User: The target is the RNA polymerase Sigma70_r4_2 protein from Tuwongella immobilis: MEESEWARLLKPLTPHQRKILSLRYRIGLSEKEVAIMLGLSESTIGTTCAHCIRELRSLFSHTNTRLAAAS

The starting antibody Fv, with heavy (HC) and light (LC) chains each numbered sequentially, is: VH: EVKLEESGGGLVQPGGSMKLSCAASGFNVQFHNIDWVRQSPEKGLEWVAEIKDIFDGSAIHYAESVKGRFTVSRDDSKSSVYLQMNSLRAEDTGIYYCSGIDYQYWGQGTLVTVSA VL: QVVLTQSPGIMSASPGEKVTITCSASSSVDYMYWFQQKPGTSPKLWIYSTSFLASGVPARFRGSGSGTSYSLTISRMEAEDAATYYCQQTEEYPFTFGGGTKLEIK

A model of the two together, with the target as the first chain:
């Protein structure tokens, strides 16, 4: 996925949320690796990721009738 | 546990200087944006300044009312962000908060009173 | 700069009443933040990115809006909801807050 497409997909998220998702899914770091880098707990990283995916799905469910939704 | 704690407030005369500290624990301060926000009865909540994380080059932005007078810095080894305030005016009076991780965490605030 | 105007400045609501607080922006923004503050405490992030509840915020709260018009709604007022609510935009520097809405319980 192009970097500009990634940024557009994540635009509804906060800067902190975008950073976590990018490290996890674009860069491919584990929850532990992201937690160590940012100085946060692994559970915080996991909860944030799950929450963000749920939020993005909620946002794109209204537009999904015309456009493909991100997972 | 993420915590922020402001310190360094107090009484100062107009034209004076003061340095506020924001001590961070429970996260690596250099990887998160930190904002200074102040509050007064007259103006309510007012954004003052932001230092961005190192992924954005630690860029610093200021409110127009404080630009040239206030300076933000970060010392990663001390897990701290600082607000150096110079040429203080009566309208700078208020409670100063530091806030981080997209405003999810706030310190308790430190009172700055600029009075003759 | 983007000026945020909150309405009303102060209001009262009885328990169980629906409450709506509005935030009007001087120019279009894509998202709005809301903060709750009680006397003697720091502001708390309440709603982010217009419609998402911060951690621990009761489900009776809802955020909505777009462009220049945003709102915070409480479906059924509770005594603990009495506080001052502030909106904020973080899309253009300087970041700006609304003037606040003081919500009191009757």
């Amino acid at each position: 996925m192009e970097e500009s497409e990634w940024a557009r997909l994540l635009k509804p998220l906060t800067p902190h949320q975008r950073k976590i998702l990018s490290l996890r899914y674009r860069i491919g770091l584990s929850e532990k690796e992201v937690a160590i880098m940012l100085g946060l707990s692994e559970s915080t990283i996991g909860t944030t990721c799950a929450h963000c995916i749920r939020e993005l799905r909620s946002l794109f469910s209204h537009t999904n009738t015309r456009l493909a939704a991100a997972s | 546990e993420v915590k922020l704690e402001e310190s360094g407030g107090g009484l100062v005369q107009p034209g004076g200087s003061m340095k506020l500290s924001c001590a961070a624990s429970g996260f690596n301060v250099q990887f998160h944006n930190i904002d200074w926000v102040r509050q007064s009865p007259e103006k309510g909540l007012e954004w003052v300044a932001e230092i961005k994380d190192i992924f954005d080059g630690s860029a610093i932005h200021y409110a127009e009312s404080v630009k040239g007078r206030f300076t933000v810095s970060r010392d990663d080894s001390k897990s701290s962000v600082y607000l150096q305030m110079n040429s203080l005016r009566a309208e700078d009076t208020g409670i100063y908060y530091c806030s981080g991780i997209d405003y999810q965490y706030w310190g308790q605030g430190t009172l700055v009173t600029v009075s003759a | 700069q983007v000026v945020l105007t909150q309405s009303p400045g102060i209001m009262s609501a009885s328990p169980g009443e629906k409450v709506t607080i509005t935030c009007s922006a001087s120019s279009s923004v894509d998202y709005m933040y809301w903060f709750q503050q009680k006397p003697g405490t720091s502001p708390k992030l309440w709603i982010y990115s217009t419609s998402f509840l911060a951690s621990g915020v009761p489900a009776r709260f809802r955020g909505s809006g777009s462009g220049t018009s945003y709102s915070l709604t409480i479906s059924r007022m509770e005594a603990e909801d009495a506080a001052t609510y502030y909106c904020q935009q973080t899309e253009e520097y300087p970041f700006t807050f609304g003037g606040g809405t003081k919500l009191e319980i009757k």

All structures and outcomes here are computed predictions, not measurements.

With HC Phe31 to Asn, LC Tyr31 to Phe, LC Tyr48 to Ser and LC Phe52 to Leu, would the binder hold on more firmly?

Expert: No, it is predicted to hold less firmly. HC Phe31 ordinarily rests against target Met37 and Leu38, LC Tyr31 against Lys11 and Pro12, and LC Phe52 against Glu55 and Leu59, while LC Tyr48 supplies hydrogen bonds. Losing aromatic surface may hurt, but the mutant cannot be placed reliably, and no single mutation can be blamed.

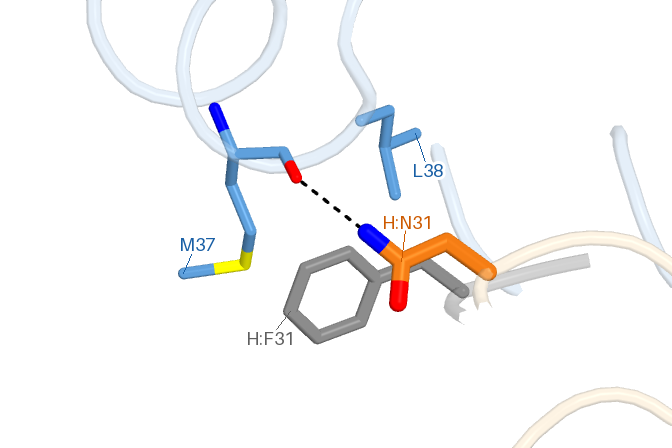
HC Phe31 to Asn, with the old side chain gray, the new one orange, and target Met37 and Leu38 blue. Throughout, dashed lines are the polar contacts of just the one model drawn; some don't hold up in repeat predictions, and the text doesn't count them.

User: Does LC Tyr31 to Phe with LC Tyr33 to Val improve affinity?

Expert: No, predicted affinity drops. LC position 31 loses its hydroxyl beside target Lys11 and Pro12, and LC position 33 loses a ring that only grazes Thr14 and Pro15. Without a dependable model of the mutant, the cause is unclear.

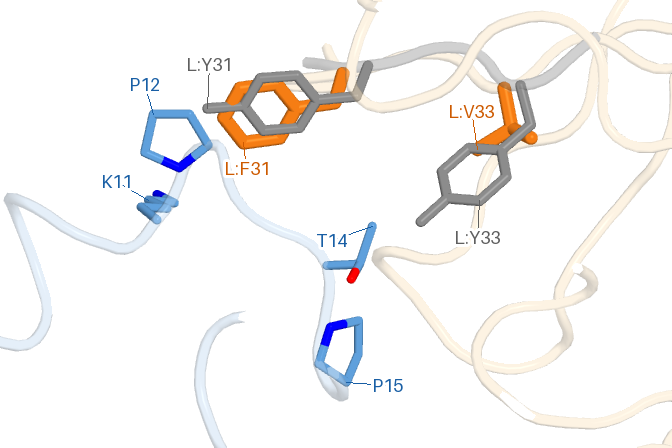
LC Tyr31 to Phe and LC Tyr33 to Val, near target Lys11, Pro12, Thr14 and Pro15.

User: What does LC Tyr33 to Leu alone do to the interaction?

Expert: It loosens the predicted interaction. The tyrosine's faint contact with the target hardly explains this, though its ring might support neighbouring binder loops.

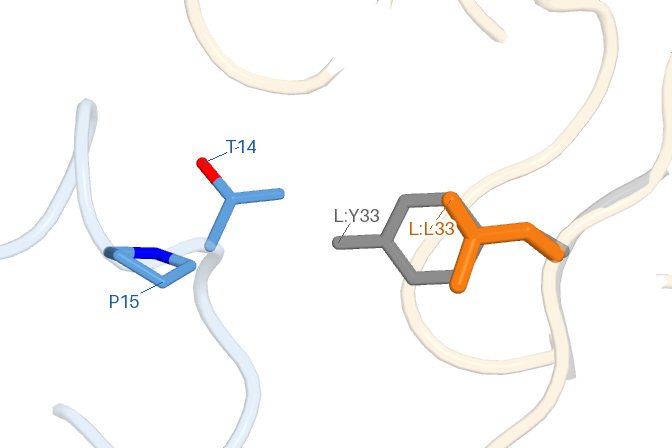
LC Tyr33 to Leu, near target Thr14 and Pro15.

User: How do HC Asp102 to Tyr and LC Ser49 to Tyr affect the bound state?

Expert: The modelled bound state is destabilised. In CDR-H3, Asp102 hydrogen-bonds to target Thr14 and the His16 backbone, while Ser49 in CDR-L2 bonds to the target's Pro12 backbone. Bulky rings probably fit poorly where short polar groups approach so closely.

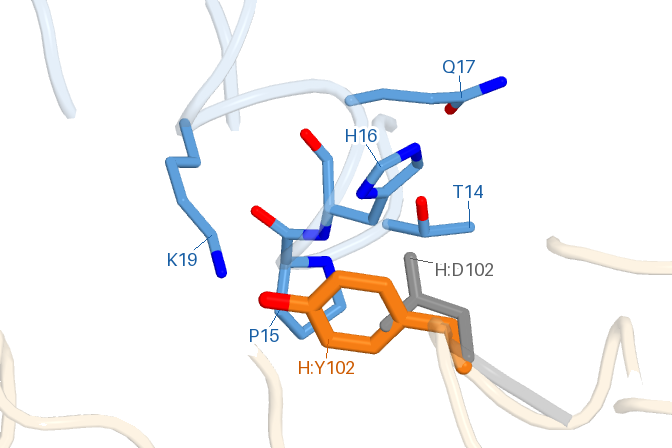
HC Asp102 to Tyr, overlaid on the baseline pose near target Thr14, Pro15 and His16.

User: Would HC Asp53 to Ser with LC Phe52 to Gly give a firmer hold?

Expert: No, a weaker hold is expected. Serine lacks the charge for the salt bridge from Asp53, in CDR-H2, to target Lys19. Glycine leaves no side chain to cover target Glu55 and Leu59. Either loss could matter.

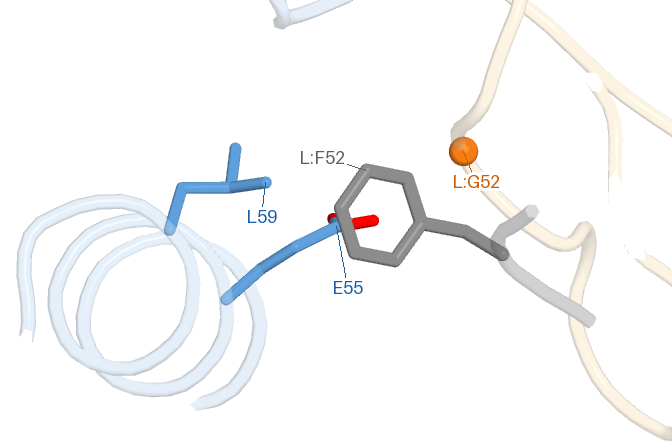
LC Phe52 to Gly, near target Glu55 and Leu59.

User: Is affinity improved by HC His32 to Trp?

Expert: No, computed affinity falls. This CDR-H1 histidine lies against target Leu38 and hydrogen-bonds to its backbone. Tryptophan may be too large to preserve that geometry.

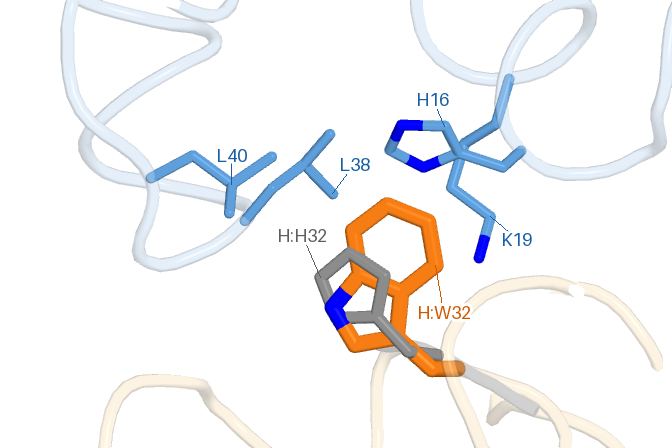
HC His32 to Trp, near target His16, Lys19, Leu38 and Leu40.

User: Say what LC Tyr48 to Arg does to the interaction.

Expert: It is predicted to loosen it. This framework tyrosine sits against target Thr14, Gln17 and Glu55, and hydrogen-bonds to Gln17, His51 and Glu55. Arginine could in principle pair with the glutamate, but its flexible chain is probably a poor substitute for the ring.

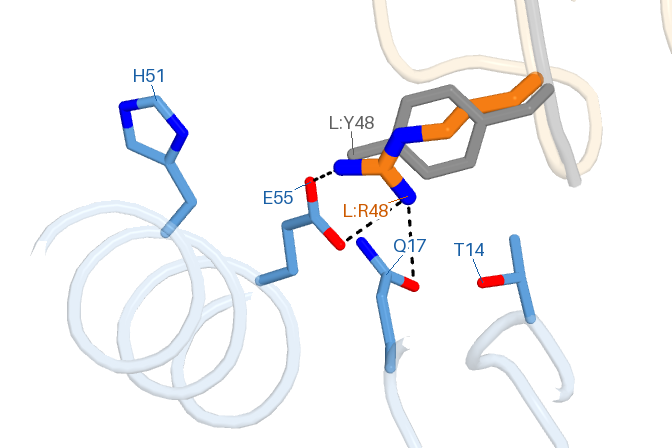
LC Tyr48 to Arg, near target Thr14, Gln17, His51 and Glu55.

User: What is the impact of LC Tyr48 to Phe on the bound state?

Expert: It is destabilised in the prediction. Phenylalanine keeps the ring and removes only the hydroxyl, which suggests that the tyrosine's hydrogen bonding matters and packing alone is insufficient.

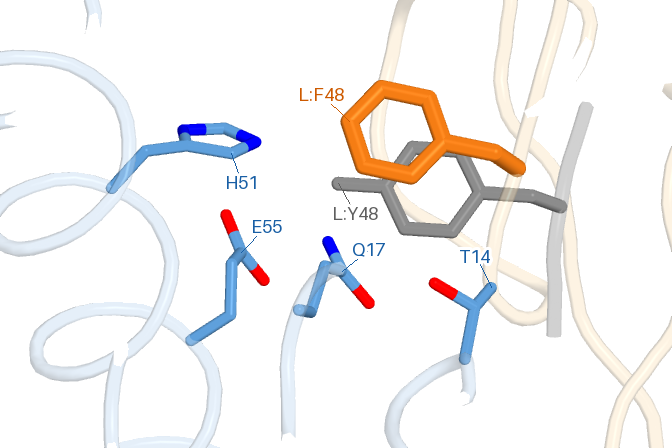
LC Tyr48 to Phe, near target Thr14, Gln17, His51 and Glu55.

User: Would the binder grip more firmly with HC Asn33 to Tyr, LC Tyr31 to Phe, LC Tyr33 to Val and LC Ser51 to Met?

Expert: Yes, the predicted grip is firmer, and this mutant becomes the baseline. HC Tyr33 settles against target Pro15, which the asparagine only brushes. LC Met51 reaches target Leu59, whereas serine has no lasting contact. LC Phe31 keeps the packing with Lys11 and Pro12, LC Val33 makes no consistent contact, and HC His32 now also meets target Leu40.

Since the LC Phe31 and Val33 pair fares worse alone, the gain probably comes from HC Tyr33, LC Met51 or both, each covering nonpolar target surface.

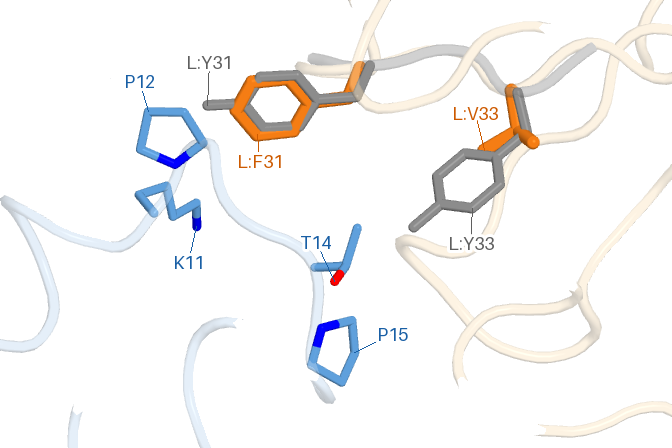
LC Tyr31 to Phe and LC Tyr33 to Val, beside target Lys11, Pro12, Thr14 and Pro15.

User: Does HC Asp53 to Gly with LC Tyr48 to Phe raise affinity?

Expert: No, predicted affinity drops sharply. The mutations remove the groups behind the salt bridge to target Lys19 and the hydrogen bond to Glu55 that LC Tyr48 retains in this baseline. Their shares of the loss cannot be separated.

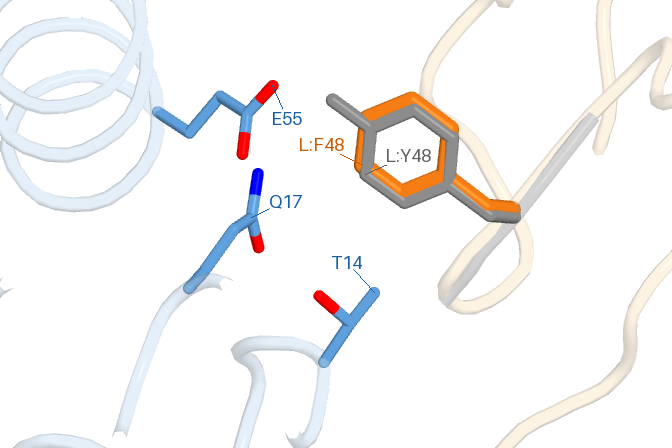
LC Tyr48 to Phe, overlaid on the baseline pose near target Thr14, Gln17 and Glu55.

User: What happens to the interaction with LC Asp30 to Ala?

Expert: The modelled interaction loosens. This CDR-L1 aspartate forms a salt bridge with target Lys11, which alanine cannot do. As this is the only mutation, the charge pair appears useful.

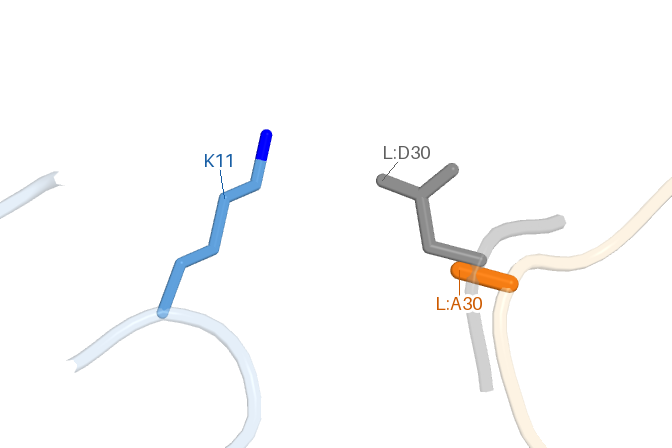
LC Asp30 to Ala, near target Lys11.

User: How would you characterise the bound state with HC Ile101 to Pro and LC Phe31 to Tyr?

Expert: It is predicted to be greatly destabilised. HC Ile101 leans on target His16, and proline could distort CDR-H3 right beside Asp102. The LC reversion restores a hydroxyl near target Lys11 and Pro12, and its contribution is unresolved.

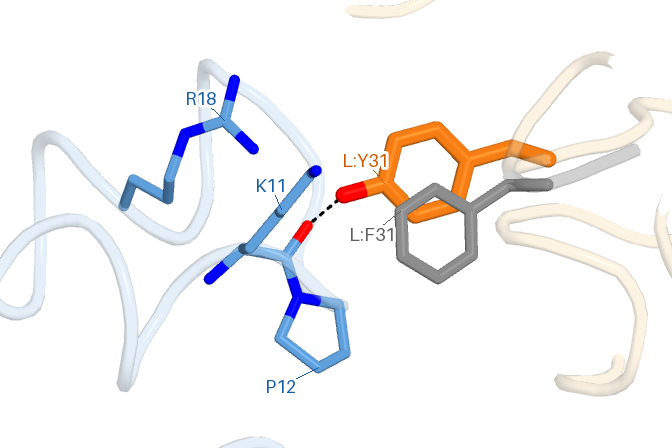
LC Phe31 to Tyr, near target Lys11, Pro12 and Arg18.

User: Would HC Phe31 to Tyr with LC Glu91 to Asp make the hold firmer?

Expert: Yes, far firmer by prediction, and both join the baseline. Like the phenylalanine, HC Tyr31 lies against target Met37 and Leu38 and hydrogen-bonds through its own backbone to Lys19. Neither acid at LC position 91, in CDR-L3, touches the target consistently. The contacts therefore do not explain the gain or show which mutation supplies it.

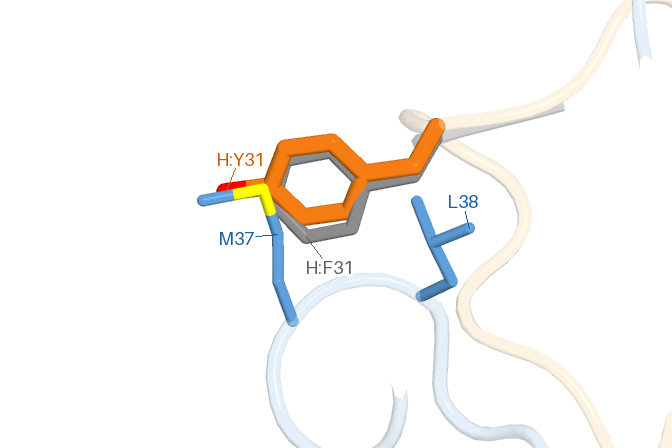
HC Phe31 to Tyr, near target Met37 and Leu38.

User: Do HC Asp102 to Ser and LC Tyr48 to Asp improve affinity?

Expert: No, computed affinity falls steeply. Serine may be too short to keep the hydrogen bonds to target Thr14 and His16. Aspartate at LC position 48 removes the ring and puts a negative charge near target Glu55, possibly repelling it.

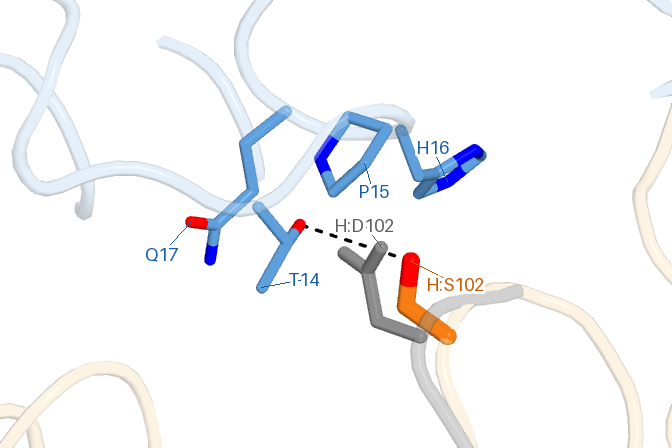
HC Asp102 to Ser, near target Thr14, Pro15, His16 and Gln17.

User: What does HC Phe55 to Leu do to the interaction?

Expert: It tightens the predicted interaction and is kept. In the baseline, this CDR-H2 phenylalanine touches target Lys19, Leu23 and Met37, while leucine keeps only Lys19 and Leu23. The smaller, branched side chain may fit more comfortably, though the contacts alone do not show why.

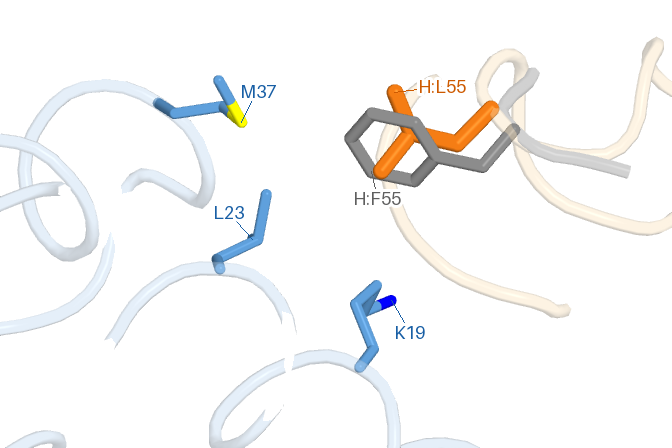
HC Phe55 to Leu, near target Lys19, Leu23 and Met37.

User: Which design is best overall, and what does this target want?

Expert: The best is that latest baseline: VH: EVKLEESGGGLVQPGGSMKLSCAASGFNVQYHYIDWVRQSPEKGLEWVAEIKDILDGSAIHYAESVKGRFTVSRDDSKSSVYLQMNSLRAEDTGIYYCSGIDYQYWGQGTLVTVSA VL: QVVLTQSPGIMSASPGEKVTITCSASSSVDFMVWFQQKPGTSPKLWIYSTMFLASGVPARFRGSGSGTSYSLTISRMEAEDAATYYCQQTDEYPFTFGGGTKLEIK

It carries HC Tyr31, Tyr33 and Leu55, with LC Phe31, Val33, Met51 and Asp91. Its interface is confidently modelled, and its predicted binding is far better than the starting design's.

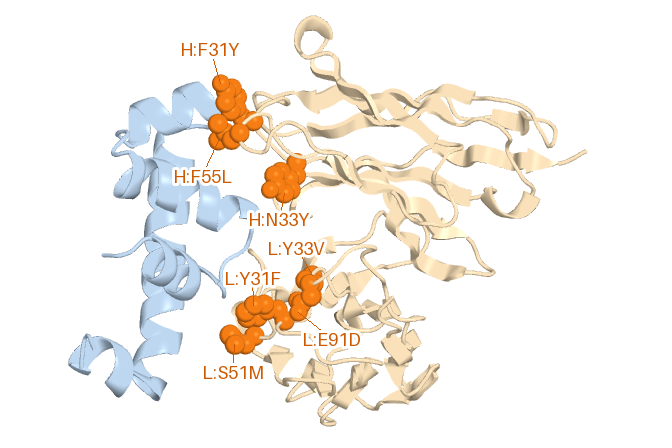
The final complex, with the target pale blue, the binder pale orange and mutated side chains as orange spheres.

The predictions favour keeping the polar anchors. These are acids at LC 30 and HC 53 for target Lys11 and Lys19, HC Asp102 for Thr14 and His16, and LC Tyr48 with its hydroxyl for Glu55. Compact polar residues bond to the target backbone: HC His32, LC Ser49 and the untested HC Asn28.

Around them, the predictions favour well-fitted nonpolar packing. That means aromatics at HC 31 for target Met37 and Leu38 and at HC 33 for Pro15, LC Met51 and Phe52 over Leu59, HC Ile101 against His16, and leucine at HC 55 beside Leu23. Several of these preferences rest on combined mutations. The predictions disfavour removing the acids, replacing LC Tyr48 even with phenylalanine, and putting bulkier rings where side chains bond to the target backbone.